The target is an anti-sigma-factor antagonist from Alphaproteobacteria.

Target sequence: MKYRFDERGDTLYVNVSDVLTFEDHEVFNPVIQEIEDGPAANVVVDLQELKTVDSAGIGLLLLANDRAKKKGKSFKISNLQGHVAVVAELFKFDQLVDVIN

Starting minibinder sequence: SLEKAKTILIQKLAKLIMYVREHGDDWMKDPTSVEILKEIKSSIKKIGKESKKIQKKVVKVLNSIDLSNSSSVFKGLVKMTDILINN

This is the structural model for those sequences.
Amino acid sequence: MKYRFDERGDTLYVNVSDVLTFEDHEVFNPVIQEIEDGPAANVVVDLQELKTVDSAGIGLLLLANDRAKKKGKSFKISNLQGHVAVVAELFKFDQLVDVIN
Amino acid sequence: SLEKAKTILIQKLAKLIMYVREHGDDWMKDPTSVEILKEIKSSIKKIGKESKKIQKKVVKVLNSIDLSNSSSVFKGLVKMTDILINN
């Protein structure tokens, strides 16, 4: 898993790319920490470049959402596409998290 | 229906993965995590009303998990999800 931050105004854009699976749980820690403790009031996690996700990866995204909400921040997932969109639909992910696009 | 029961169960599995990630090896000390596990077991019973074959596969994995080891729990929950998606 690879990621980069792009903060614009009061919004943190998190670009997650490649693969998001169980083996990424420690690599994902800095993302959770920046969402939770960073200065931005709004978080958008952009999955445009994410190629695949498994159920553990879905759990990590749910954790990110939970931590943002506990800090009173808005949290949205953007650009579900390809295999990631198929997996997200199996979980009815849009019932659990705000999904845009 | 079997598909509705599967969807409910995989959502609960993903939620438990979230809580196990949050709490680590001591996740069973968290009351919410324990309640989700209880709901998972109840959902597996509902699967069994629709398919004993799928229930048996999922129960075998659940029984193999070392609940004190969060890595074992993660791997087991992912495998249970894979069984539900592919059957």

All structures and binding outcomes described here are computed rather than measured.

## Trial 1: A14Y and R21L

Relative to the starting sequence, A14Y with R21L gives a poorer predicted binder. In the binder's first helix, Ala14 originally rests against target Phe91, while Arg21 hydrogen-bonds to target Asn29 and lies along Leu60 and Leu63. The variant cannot be placed reliably on the target. Crowding by tyrosine or loss of the arginine contacts could be responsible, and neither change is kept.

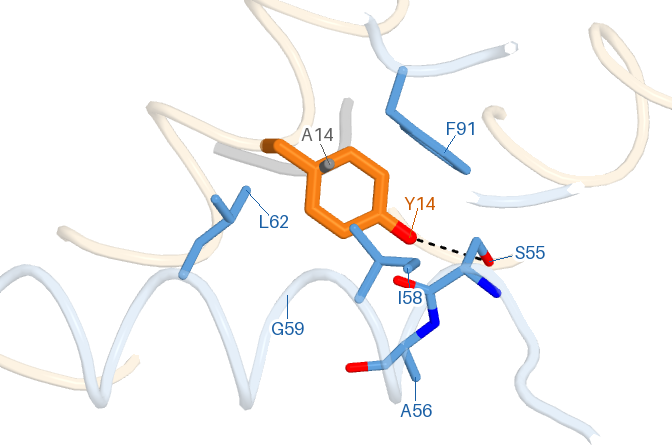
A14Y near target Ser55, Gly59 and Phe91, with the old side chain gray, the new one orange and target residues blue. Throughout, dashed lines are the polar contacts of just the one model drawn; the description keeps to bonds found in a majority of the models.

## Trial 2: Q11H

Q11H pushes predicted binding downward. Binder Gln11, also in helix 1, contacts target Phe91 and hydrogen-bonds to its backbone. Histidine yields no dependable binding geometry, perhaps because its ring cannot reproduce the reach of the glutamine amide. The starting design remains the parent sequence.

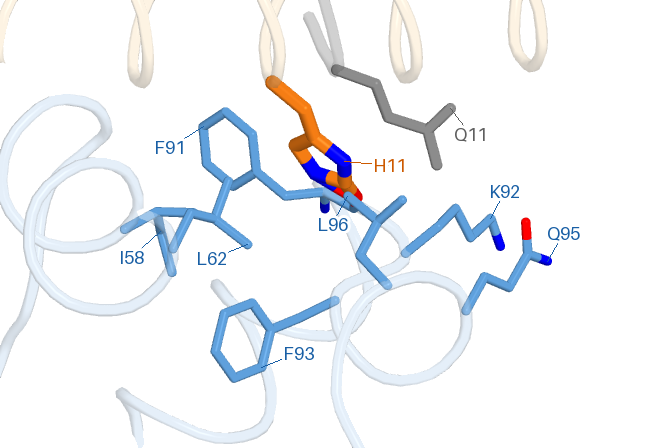
Q11H beside target Phe91, Lys92, Gln95 and Leu96.

## Trial 3: M18G

The binder carrying M18G is predicted to outperform the parent sequence. Met18 in helix 1 lies against target Leu62 and Leu63, whereas glycine only grazes Gly59 and Leu63. Binder Thr7, Gln11 and Tyr19 gain contacts with target Lys92, Leu96 and Leu63, respectively. Binder Ile10 and Ile17 lose target Leu90 and Ser55, and Arg21 loses its hydrogen bond to target Asn29. Removing the bulky side chain may let the helix settle into a better overall fit. M18G is carried forward.

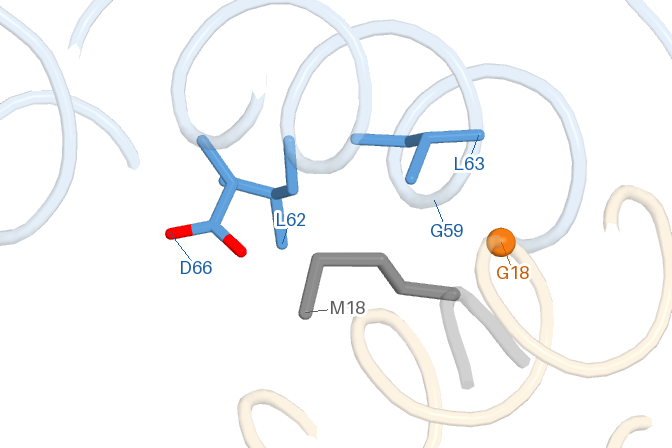
M18G opposite target Gly59, Leu62 and Leu63.

## Trial 4: L67F and F74V

According to the structural model, L67F with F74V leaves binding essentially unaffected. Binder position 67 sits in a loop and makes no persistent target contact with either side chain. In helix 4, Phe74 meets target Phe22 and Ala56, while valine retains only Phe22. New contacts from binder Lys75 to target Phe22 and binder Ile85 to target Leu90 may offset that loss. Neither change is kept.

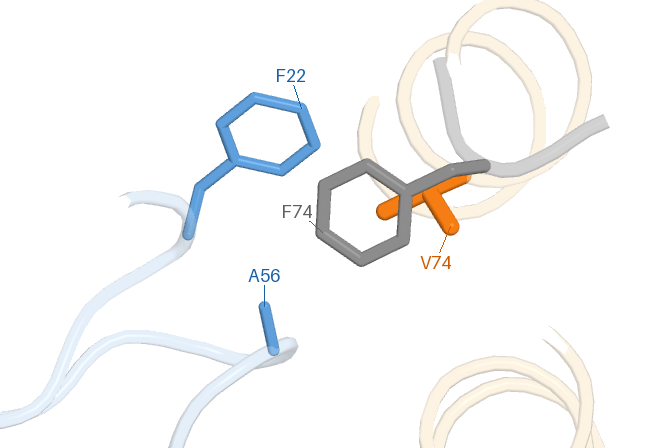
F74V beside target Phe22 and Ala56.

## Trial 5: Q11F and F74A

Compared with the parent sequence, Q11F with F74A makes a far poorer predicted binder. Binder Gln11 now hydrogen-bonds to both the target Phe91 backbone and Gln95, which a phenylalanine side chain cannot do. Alanine at 74 also removes the ring that meets target Phe22 and Ala56. No reliable complex emerges, and the effects of the two changes cannot be separated. Both are dropped.

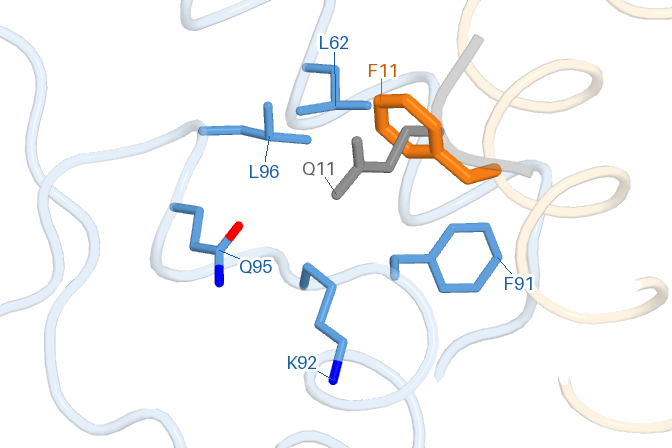
Q11F near target Phe91, Gln95 and Leu96.

## Trial 6: F74V

On its own, F74V moves predicted binding neither up nor down appreciably. Valine again keeps target Phe22 and gives up Ala56, while binder Ile85 gains target Leu90. An aromatic ring thus appears dispensable at position 74. The parent sequence retains Phe74.

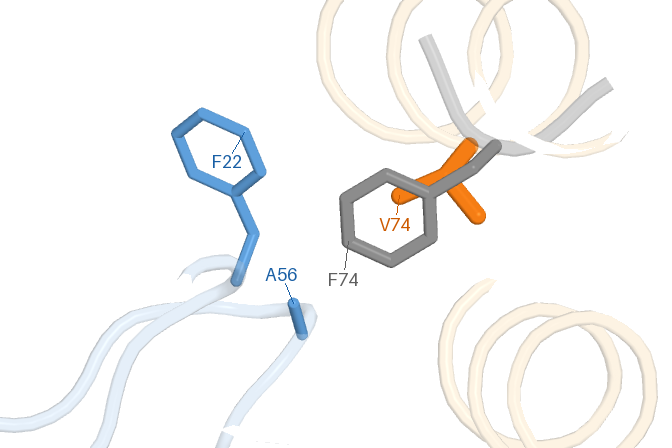
F74V facing target Phe22 and Ala56.

## Trial 7: K15G

With K15G, the binder falls far short of the parent sequence in predicted binding. Lys15 in helix 1 only brushes target Leu62, so its contacts do not explain why the variant lacks a well-defined bound position. A flexible glycine about one turn from binder Gly18 may destabilize the helix. Lys15 stays.

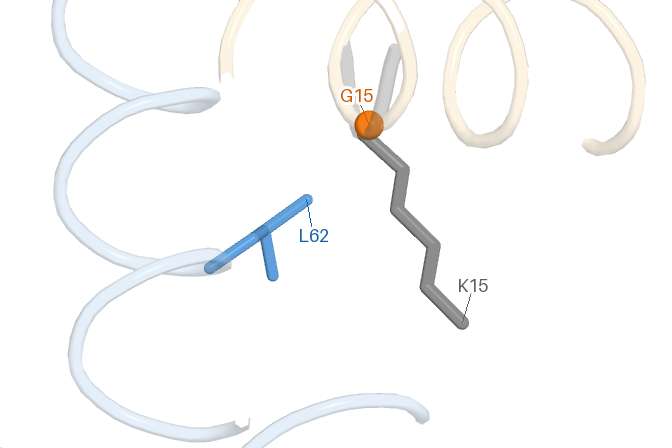
K15G near target Leu62, with the variant superimposed on the parent's pose.

## Trial 8: K15W

In the model, K15W decreases binding. Tryptophan makes fuller contact with target Leu62 than lysine does, and binder Ile85 gains target Leu90, but binder Gln11 loses its hydrogen bond to target Gln95. The added nonpolar contact may not repay the disturbance of a polar interaction one turn away. The change is discarded.

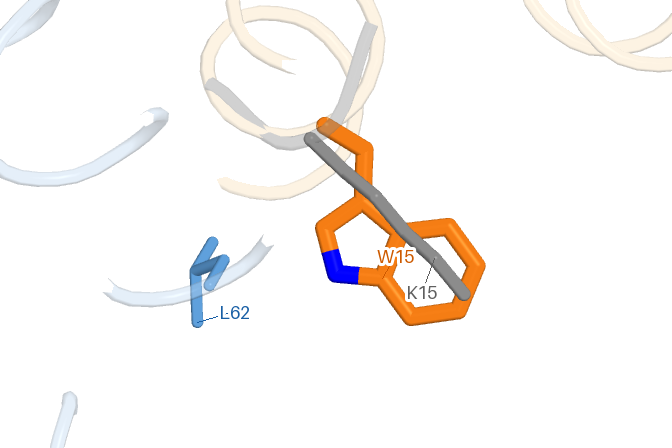
K15W beside target Leu62.

## Trial 9: A14G and E22D

Relative to the parent sequence, A14G with E22D gives a much weaker predicted binder. Binder Ala14 contacts target Phe91, and binder Glu22 lies against target Leu63 and Arg67, forming a salt bridge with the latter. The variant has no trustworthy docked arrangement. Glycine removes a methyl group and may loosen helix 1, while the shorter aspartate may reach Arg67 less easily. Either could contribute, and neither is kept.

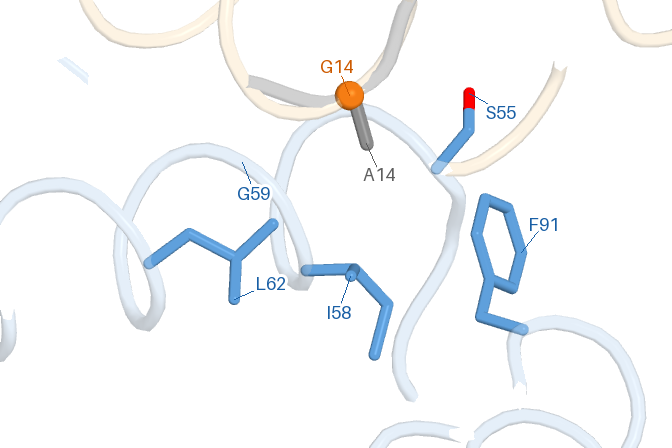
A14G near target Ile58, Gly59 and Phe91, with the variant superimposed on the parent's pose.

## Trial 10: Q11Y

Q11Y drives predicted binding sharply downward. The model finds no convincing placement for the variant. Despite its hydroxyl, tyrosine is probably too large and rigid to replace glutamine's hydrogen bonds to the target Phe91 backbone and Gln95, consistent with the other rings tried here. Gln11 stays.

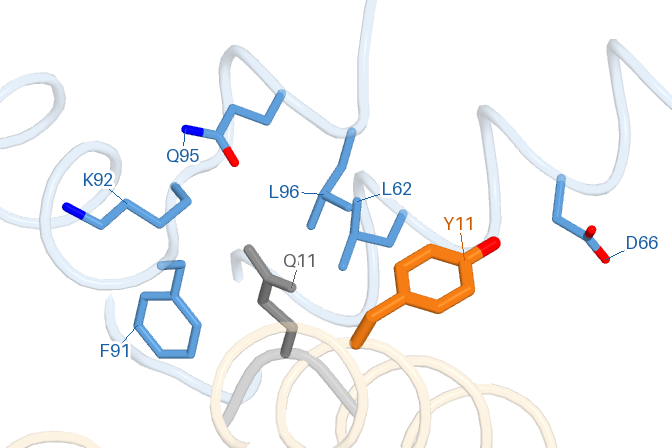
Q11Y near target Phe91, Lys92, Gln95 and Leu96.

## Trial 11: R21M

The variant carrying R21M is predicted to outperform the parent sequence by a wide margin. In the parent, binder Arg21 contacts target Phe22, His25 and Leu60, with hydrogen bonds to His25 and the Phe22 backbone. Methionine gives up those bonds but keeps all three neighbors and adds target Ala56. Binder Glu22 loses its packing against target Arg67. This largely nonpolar patch plausibly prefers a flexible, uncharged chain to a charged group that is costly to remove from water. R21M is carried forward.

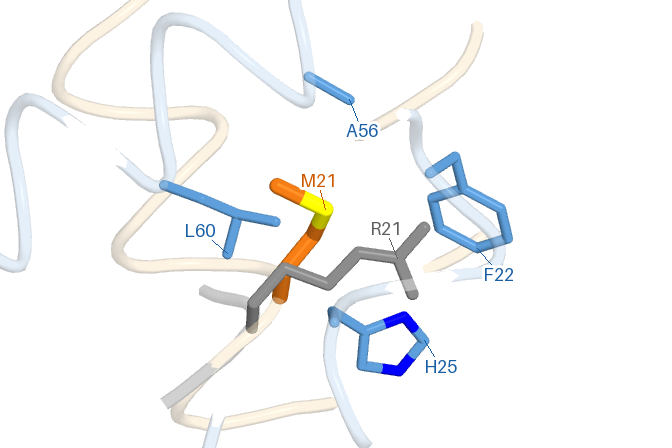
R21M among target Phe22, His25, Ala56 and Leu60.

## Trial 12: I17M

According to the structural model, I17M increases binding. This helix 1 position shifts its contact from target Ala56 to Ser55, while binder Lys15 trades its contact with target Leu62 for a salt bridge to Asp66. Unbranched methionine may fit the helix and the facing surface more easily, and the new charge pair may also help. I17M joins the parent sequence.

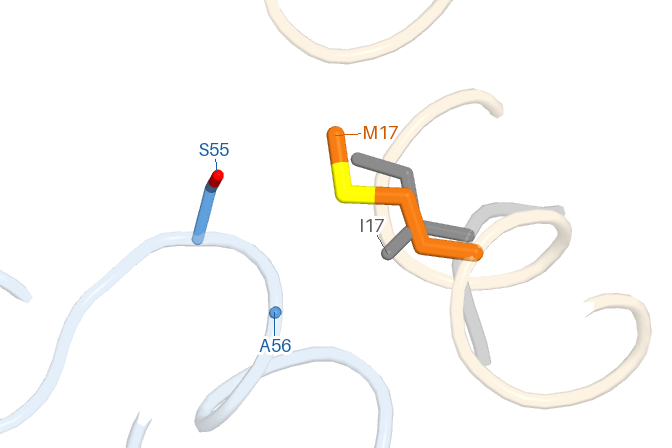
I17M opposite target Ser55 and Ala56.

## Trial 13: F74Y

Against the parent sequence, F74Y gives a roughly equivalent predicted binder. Tyrosine contacts target Phe22 and Ala56 just as phenylalanine does, and binder Met17 gains target Ala56. The added hydroxyl makes no evident hydrogen bond to the target, which may be why it matters little. The change is not kept.

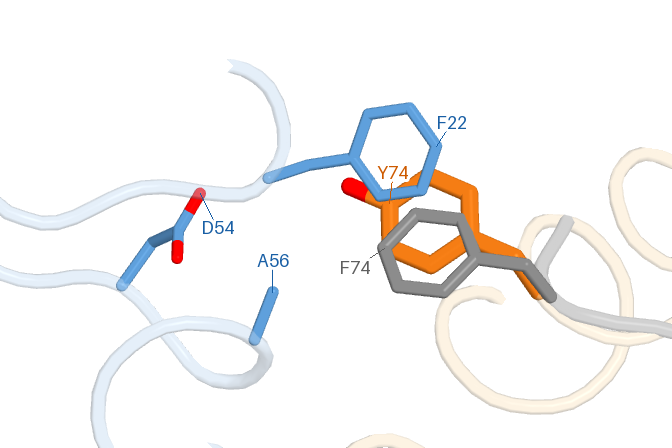
F74Y near target Phe22, Asp54 and Ala56.

## Trial 14: S71N

S71N leaves predicted binding about where it was. Ser71 in binder helix 4 has no lasting target contact, and asparagine only skims target Phe22, suggesting a position at the edge of the interface. Ser71 stays.

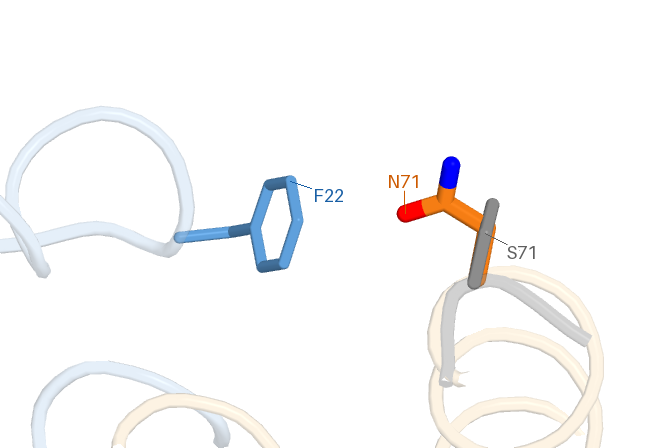
S71N near target Phe22.

## Trial 15: I10V and Q11S

Carrying I10V and Q11S, the binder is predicted to underperform the parent sequence severely. Val10 preserves isoleucine's contact with target Phe91. Ser11 still hydrogen-bonds to the Phe91 backbone but no longer reaches target Gln95 or Leu96. Serine's shorter reach is a plausible cause, although a cost from the smaller valine cannot be excluded. Both changes are dropped.

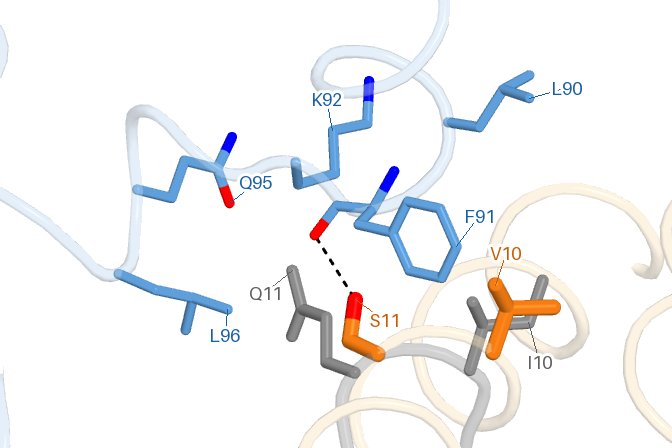
Q11S and I10V beside target Leu90, Phe91, Gln95 and Leu96.

## Trial 16: F74V and V78M

In the model, F74V with V78M strengthens binding. In binder helix 4, Val78 scarcely reaches target Ser55, whereas the longer methionine lies against Asp54 and Ala56. Val74 keeps target Phe22 and releases Ala56. Binder Met17, Lys75 and Ile85 gain target Ala56, Phe22 and Leu90, respectively. F74V was neutral in an earlier parent, which hints at a role for Met78, but V78M is untested alone and the two may act together. Both are kept.

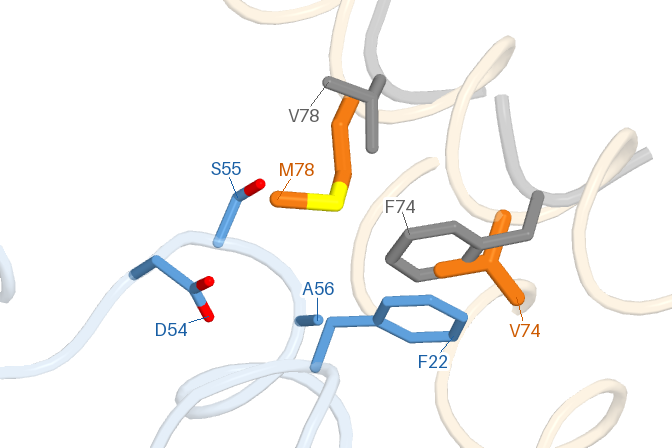
V78M and F74V facing target Phe22, Asp54, Ser55 and Ala56.

## Final design

The best design combines I17M, M18G, R21M, F74V and V78M. Its interface is modelled with confidence, and its predicted binding is far better than that of the starting sequence.

Final sequence: SLEKAKTILIQKLAKLMGYVMEHGDDWMKDPTSVEILKEIKSSIKKIGKESKKIQKKVVKVLNSIDLSNSSSVVKGLMKMTDILINN

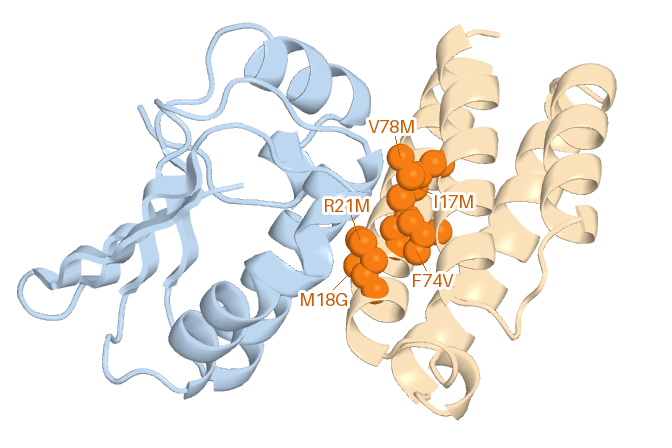
The whole final complex, with the target pale blue, the binder pale orange and side chains that differ from the start as orange spheres.

## What the predictions favor

Binder helix 1 carries most of the interface. The predictions favor glutamine at 11, which reaches both the target Phe91 backbone and Gln95, with nonpolar Ile10 and small Ala14 against Phe91. They prefer glycine to methionine at 18, opposite target Gly59 and Leu63, and flexible methionines at 17 and 21 for the surface formed by target Phe22, His25, Ser55, Ala56 and Leu60. Binder Tyr19 and Glu22 supply polar partners for target Asp66 and Arg67. In helix 4, position 74 accepts valine or an aromatic ring against target Phe22, and valine there with methionine at 78 is the favored combination.

The predictions disfavor rings at binder position 11, and glycine or tryptophan at 15. The pairs I10V with Q11S, A14Y with R21L, and A14G with E22D are also best avoided, although the share of each individual change is unresolved.